Researcher: The target is a Hit-like protein involved in cell-cycle regulation, from Chloroflexota, possibly just one domain of it.

Target sequence: MNNLYRFLRRPFFYRIFTWMLNAIPFAIPVKRLRETDSLLAFFHPKPDYPFHVILIPKKAVRSLPDLDPASPFLADLVAAAQSLVAEYRLPAYRLIVNGGEYQEFPHLHFHLVSDSLDTEH

Starting minibinder sequence: MSEEERREYRKRLAEMAEVLHGLYDEVEEMISSGEFSEEEVAFLEALALAINAGIIYLFDMSQ

Predicted complex (target, then binder):
């Protein structure tokens, strides 16, 4: 126990572990439509709409009440939604967050959806 | 897989996500405590990011 602890606290070993841990987010198996330091956006794997994108914070946030109103995720969310609406030329869209009993998984996520998909993509 | 097995699977993934949220919260408290060196904080920050990546992966699996 003490020998393993002392080994793991060596500065060189800390740097290797830190590097390995920082690589893990790149392994998330989603096609990244938009990505910032605070936000990841990808097409919903089982869409309910012709256009259905999930926008999710990279920080662990359980639900909307837990989101810091000053979070950079909010600015990135609006910017990503704006850019997706423009790229896919969505004539009508909704940006939805499910809260309380409507939320089925304990990680905050937004849906950008449209019943109309008028794009060349 | 049956409908009941799918519901149980999703429930287990959600439970795992709650465990990871708890661990994430503890790591963030350690980071903000001021008790750790710059190198230890860098490790803790990387750990927090990895935990959050795990939560996102669990979300994807649950869909």
């Amino acid at each position: 126990m003490n020998n393993l602890y002392r080994f793991l606290r060596r500065p060189f070993f800390y740097r290797i572990f830190t590097w390995m841990l920082n690589a893990i987010p790149f392994a998330i198996p989603v096609k990244r439509l938009r990505e910032t330091d605070s936000l990841l956006a990808f097409f919903h794997p089982k869409p309910d709409y012709p256009f259905h994108v999930i926008l999710i914070p990279k920080k662990a946030v359980r639900s909307l009440p837990d989101l810091d109103p000053a979070s950079p995720f909010l600015a990135d969310l609006v910017a990503a939604a704006q850019s997706l609406v423009a790229e896919y030329r969505l004539p009508a869209y909704r940006l939805i967050v499910n809260g309380g009993e409507y939320q089925e998984f304990p990680h905050l996520h937004f849906h950008l959806v449209s019943d109309s998909l008028d794009t060349e993509h | 897989m049956s409908e009941e097995e799918r519901r149980e699977y999703r429930k287990r993934l959600a439970e795992m996500a709650e465990v990871l949220h708890g661990l994430y919260d503890e790591v963030e408290e350690m980071i903000s405590s001021g008790e750790f060196s710059e190198e230890e904080v860098a490790f803790l920050e990387a750990l927090a990011l990895a935990i959050n990546a795990g939560i996102i992966y669990l979300f994807d699996m649950s869909q």

Modeller: Every structure and outcome here is a computed prediction, not a laboratory measurement.

Researcher: The first mutant changes the binder's F to W at position 43 and Q to F at position 63. What is the impact on binding?

Modeller: Strongly negative, the predictions suggest, with no reliable bound arrangement. In the starting binder, F43 on the second helix rests against target Y14, F17 and L21, while terminal Q63 hydrogen-bonds to target H44 and K46. Tryptophan may be too bulky, and phenylalanine cannot make side-chain hydrogen bonds. The start remains the working design.

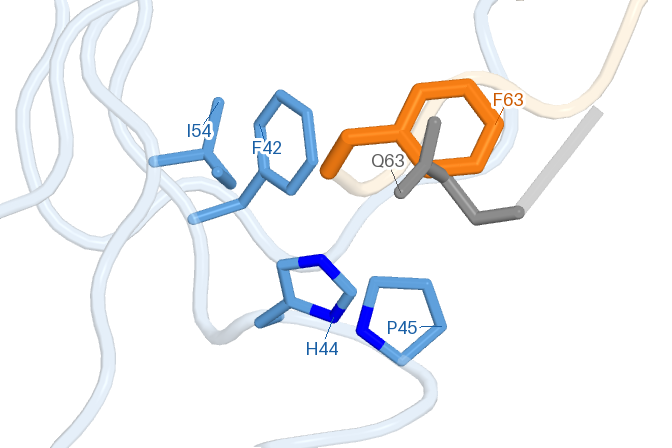
Q to F at position 63, overlaid on the earlier pose near target F42, H44, P45 and I54, with the old side chain gray, the new one orange and target residues blue. Throughout, dashed lines are the polar contacts of just the one model drawn; a bond that most other predictions lack is treated as absent in the text.

Researcher: Do E to L at 18, Y to N at 24 and E to K at 39 disrupt association?

Modeller: No, association is predicted to improve, and this becomes the working design. On the first helix, L18 keeps touching target P106 but loses the salt bridge to R62, and N24 still meets target A60. K39 gives up target P11 and a salt bridge to R15, gaining a backbone hydrogen bond with Y14. These contacts don't readily explain the gain.

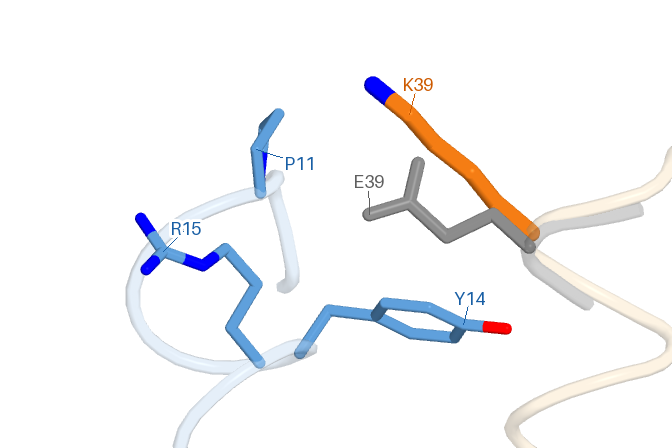
E to K at position 39, with target P11, Y14 and R15.

Researcher: Do R to W at 10, Y to W at 57 and F to M at 59 tend to improve or spoil binding?

Modeller: Neither, by prediction, so the working design stays. W10 removes a positive charge near target K46 and reaches E104 and F105. W57 loses tyrosine's hydrogen bonds to the backbone of target A27 and I28. M59 keeps part of phenylalanine's hydrophobic site, losing target F42 and I54 but adding H107. Gains and losses may cancel.

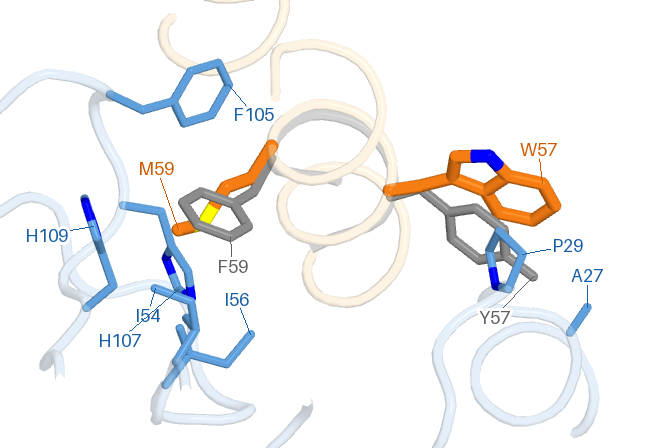
F to M at position 59 and Y to W at 57, with target A27, P29, I54, I56, F105 and H109.

Researcher: How would you describe the effect of F to T at 43, I to L at 55 and Q to W at 63?

Modeller: Negative for predicted binding, so none is kept. T43 hydrogen-bonds to target T18 but no longer reaches L21. L55 adds target A60 to its H107 contact, and W63 lies against target H44 and P45 without glutamine's hydrogen bonds. Reduced hydrophobic cover and lost polar anchoring could both contribute.

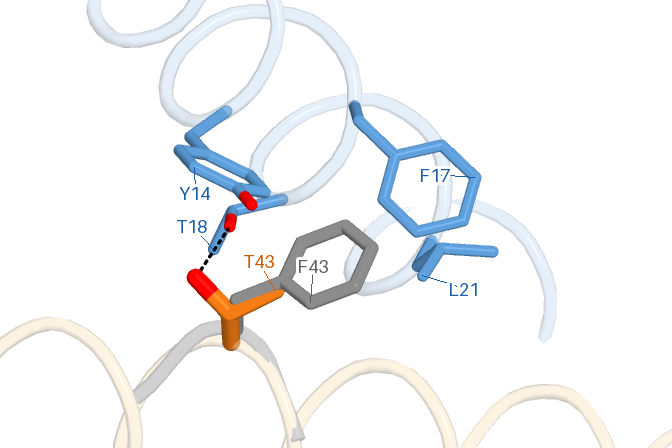
F to T at position 43, with target Y14, F17, T18 and L21.

Researcher: Is association disrupted by K to A at 39, L to F at 47 and F to E at 59?

Modeller: Yes, severely: no dependable complex is predicted, and the mutant is dropped. Binder K39 touched target Y14, and L47 touched target L21. F59 sat among target F42, I54, I56, F105 and H109, where burying a charge would probably be costly, though the other mutations may share the blame.

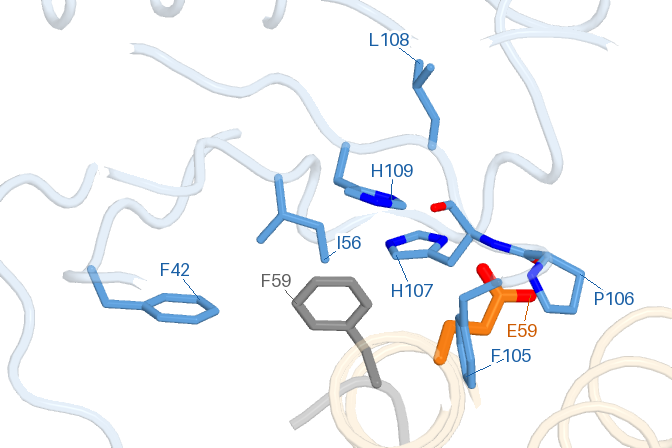
F to E at position 59, overlaid on the earlier pose near target F42, I56, F105 and H109.

Researcher: Would R to Y at 6, I to N at 55 and D to F at 60 help or harm binding?

Modeller: They are expected to harm it, so the working design stands. Y6 replaces a like-charge approach to target K46 with a hydrogen bond, and F60 settles against target V30 and P45, which aspartate only grazed. Both look useful. N55 still meets target H107, but its polar amide may suit that spot less than isoleucine.

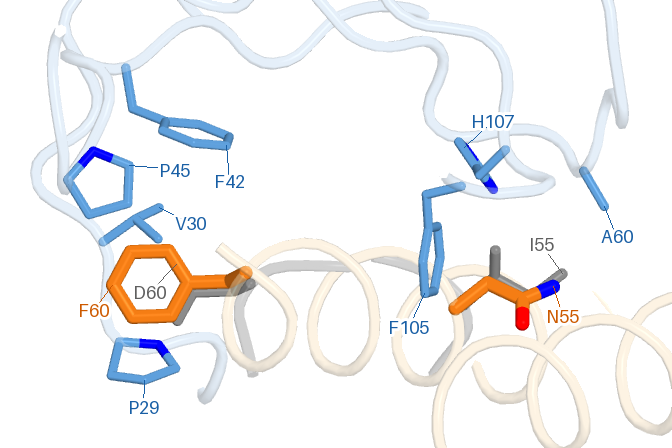
D to F at position 60 and I to N at 55, with target V30, P45 and H107.

Researcher: What impact do K to F at 39, I to Y at 55 and Q to W at 63 have?

Modeller: A negative one on modelled binding, and they are discarded. F39 covers target P11 and Y14, and Y55 reaches target A60 as well as H107. However, the hydrogen bonds at binder positions 39 and 63 disappear, and binder S62 leaves target F105. The extra aromatic bulk apparently doesn't compensate.

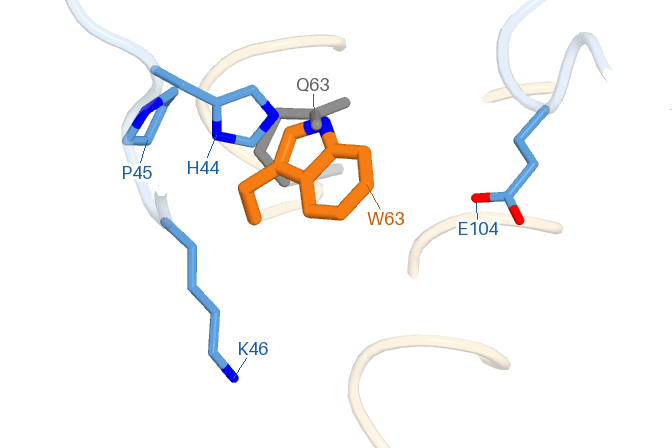
Q to W at position 63, with target H44, P45, K46 and E104.

Researcher: Do L to V at 58 and S to F at 62 disrupt association?

Modeller: Yes, the predicted loss is large, with no credible docked structure, so neither stays. Both original residues lean on target F105. Valine is shorter and less suited to a helix, while phenylalanine might crowd a space that fits serine.

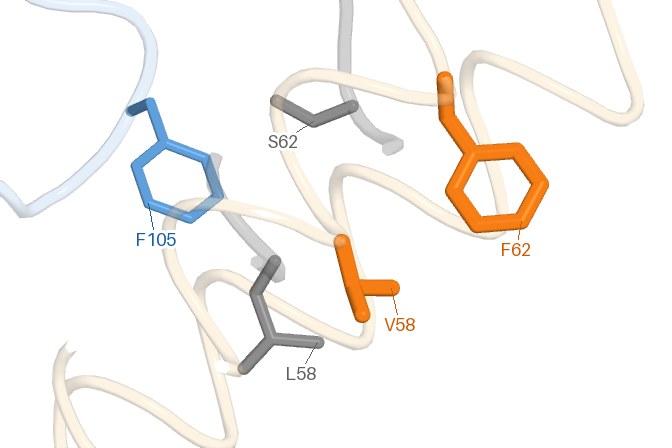
L to V at position 58 and S to F at 62, overlaid on the earlier pose beside target F105.

Researcher: Do A to L at 46, I to M at 56 and D to E at 60 improve or spoil binding?

Modeller: They tend to spoil it in the predictions and are set aside. L46 keeps target L21 but loses T18, M56 adds target K58, and E60 touches target V30. Binder F43 and A50 also lose target L21 and I24, respectively, so the larger side chains may be nudging the second helix away.

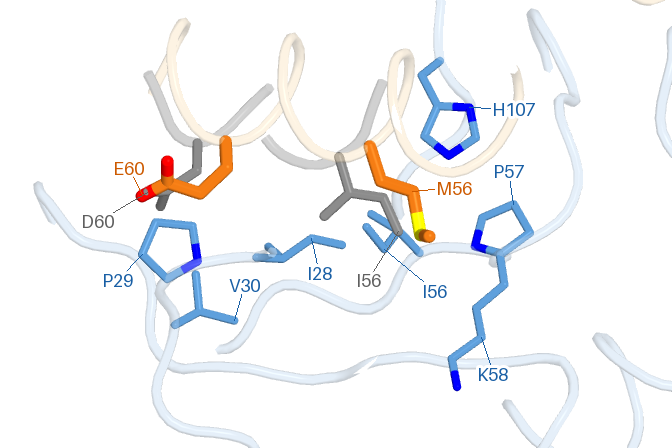
I to M at position 56 and D to E at 60, with target I28, V30, I56 and K58.

Researcher: How do A to T at 46, N to R at 52 and F to N at 59 affect binding?

Modeller: Very negatively, by prediction: no trustworthy pose emerges, and the working design is unchanged. Binder A46 fitted against target T18 and L21, and N52 hydrogen-bonded to the backbone of target A60. Arginine would bring positive charge near target K59, while N59 puts a small polar group in phenylalanine's hydrophobic site.

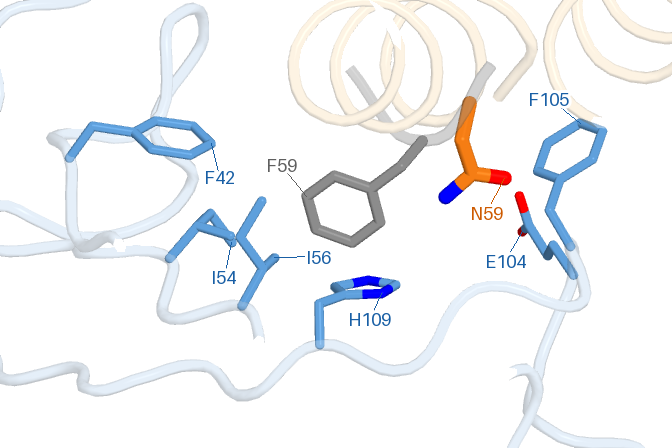
F to N at position 59, with target F42, I54, I56, F105 and H109.

Researcher: Do K to E at 39 and D to Y at 60 disrupt association?

Modeller: No, they are predicted to promote it, and both enter the working design. E39 trades its contacts with target Y14 for a restored salt bridge to R15. Y60 lies against target V30, F42 and P45, plausibly covering a nonpolar patch that aspartate left mostly bare. Either could be responsible.

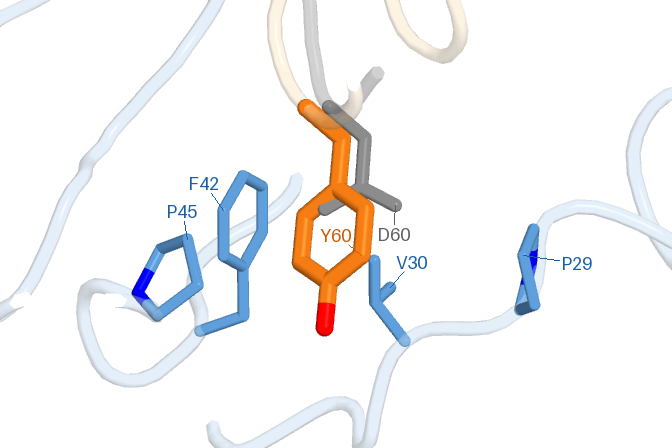
D to Y at position 60, with target P29, V30, F42 and P45.

Researcher: Is binding improved or spoiled by A to E at 53, F to Y at 59 and Y to F at 60?

Modeller: Spoiled, according to the predictions, so they are not adopted. Alanine nestled against target P25 and I28, whereas E53 only brushes I28. Y59 keeps phenylalanine's partners, and F60 exchanges target F42 for P29. Binder A46 also loses target T18 and L21, suggesting a helix shift, perhaps to accommodate the glutamate.

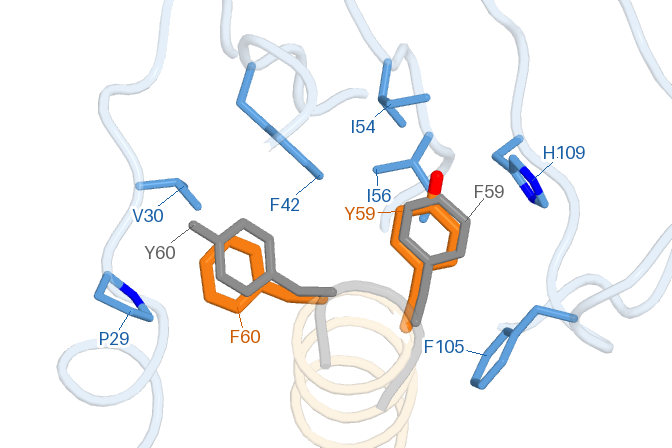
F to Y at position 59 and Y to F at 60, with target P29, V30, F42, I54 and F105.

Researcher: What is the effect of L to S at 13, L to M at 18 and D to N at 25?

Modeller: Negative for computed binding, and we keep the working design. Position 13 hardly reaches target F105 either way, and M18 adds target R62 to its P106 contact. Neutral N25 loses aspartate's salt bridge to that arginine, a plausible cost.

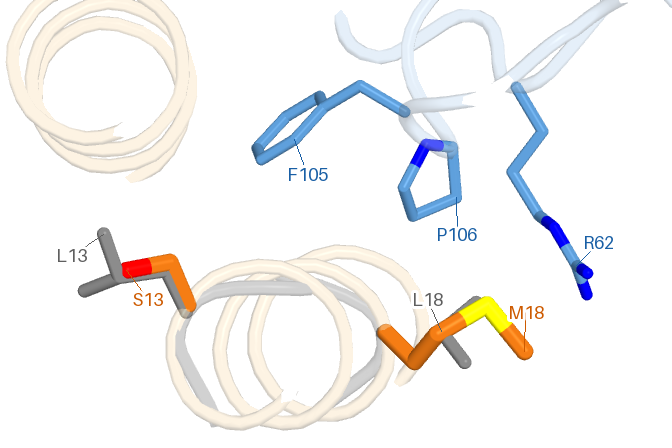
L to M at position 18 and L to S at 13, with target R62, F105 and P106.

Researcher: Do D to E at 25, E to A at 39 and L to F at 58 disrupt association?

Modeller: Yes, weaker association is predicted, so they are left out. E25 preserves the bridge to target R62, but A39 swaps the bridge to target R15 for contact with Y14. F58 scarcely meets target F105, so the ring may fit less well than leucine.

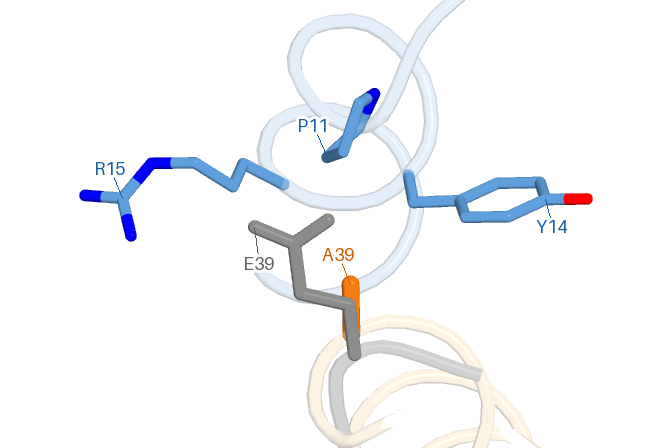
E to A at position 39, with target P11, Y14 and R15.

Researcher: Would L to E at 18, V to I at 27 and I to L at 56 improve or spoil binding?

Modeller: They are expected to spoil it badly and are not carried forward. E18 regains its bridge to target R62, position 27 makes no lasting target contact, and L56 still touches target I28 and I56. Binder N24 loses target A60, but the contacts don't explain so large a drop.

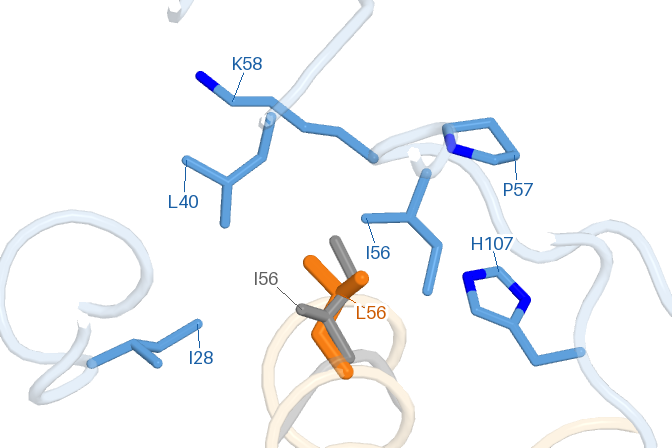
I to L at position 56, with target I28, L40, I56 and K58.

Researcher: How would you describe the impact of M to E at 16 and H to Y at 21?

Modeller: Negative for predicted binding, so the working design holds. Position 16 stays clear of the target. Y21 keeps histidine's hydrogen bond to the backbone of target P106 and adds bonds to V61, R62 and H107. That richer network doesn't account for the outcome.

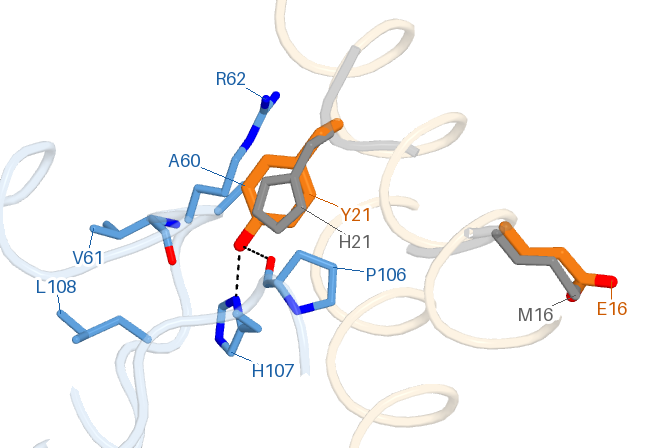
H to Y at position 21 and M to E at 16, with target A60, V61, R62, P106 and H107.

Researcher: Do L to I at 47 and F to N at 59 disrupt association?

Modeller: Yes, greatly in the prediction, and both are dropped. I47 nearly loses leucine's contact with target L21. N59 retains only target F105, giving up F42, I54, I56 and H109. Vacating that hydrophobic site is a likely cause, consistent with the earlier polar replacements.

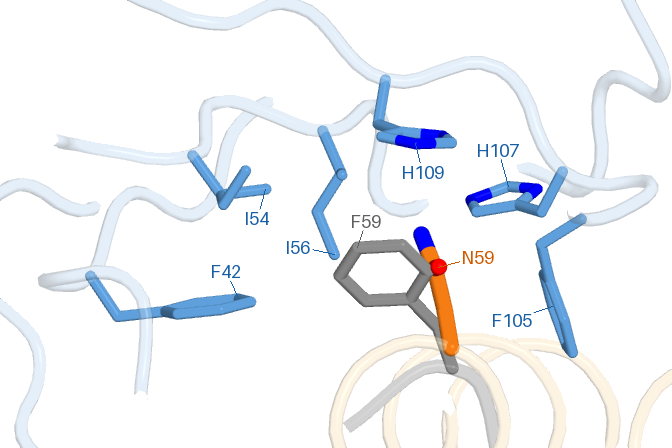
F to N at position 59, with target F42, I54, I56, F105 and H109.

Researcher: Do L to E at 18, V to F at 19 and N to V at 52 tend to improve or spoil binding?

Modeller: They tend to improve modelled binding, giving a new working design. E18 restores the bridge to target R62, while F19 has no stable target contact. V52 loses the hydrogen bond to target A60 but rests against K58, K59 and A60, and binder H21 gains a hydrogen bond to target H107. E18 also appeared in a much poorer mutant, so the bridge alone doesn't ensure a gain.

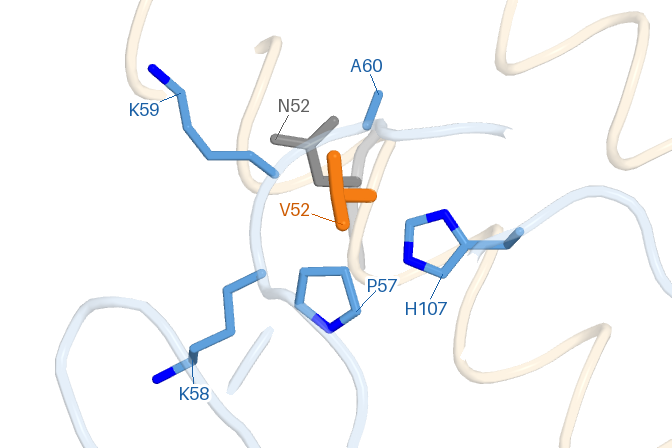
N to V at position 52, with target K58, K59, A60 and H107.

Researcher: Which design is best overall?

Modeller: That last one, predicted to bind far better than the start, with a confidently modelled interface. It carries F19, N24, V52 and Y60, while positions 18 and 39 have returned to glutamate.

Final sequence: MSEEERREYRKRLAEMAEFLHGLNDEVEEMISSGEFSEEEVAFLEALALAIVAGIIYLFYMSQ

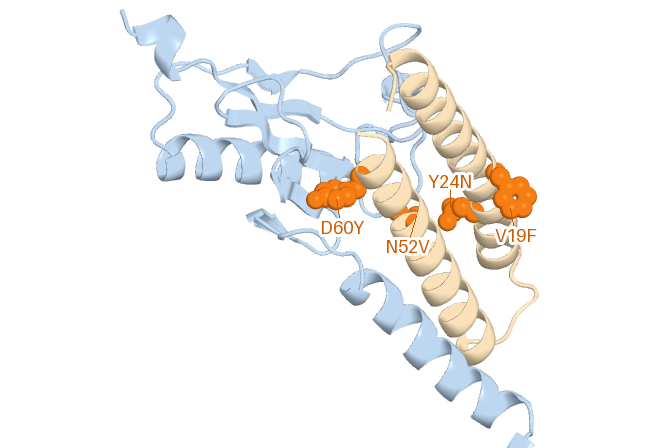
The final complex, with the target pale blue, the binder pale orange and side chains that differ from the start as orange spheres.

Researcher: What does this target want from a binder?

Modeller: Since mutations always came in groups, individual preferences are inferences. The predictions favor a largely hydrophobic second helix: F43 and L47 against target L21, small alanines at 46, 50 and 53, and valine at 52 beside target K58 to A60. They favor isoleucines at 55 and 56, L58 and a small S62 against target F105, a large nonpolar residue at 59, and tyrosine at 60 over target V30, F42 and P45.

Around that core, they favor acidic residues at 18 and 25 facing target R62, histidine at 21 bonding to target P106 and H107, and glutamine at 63 bonding to target H44 and K46. They argue against charged or small polar residues at 59, extra bulk at 46, 53 or 62, and aromatic replacements at 63.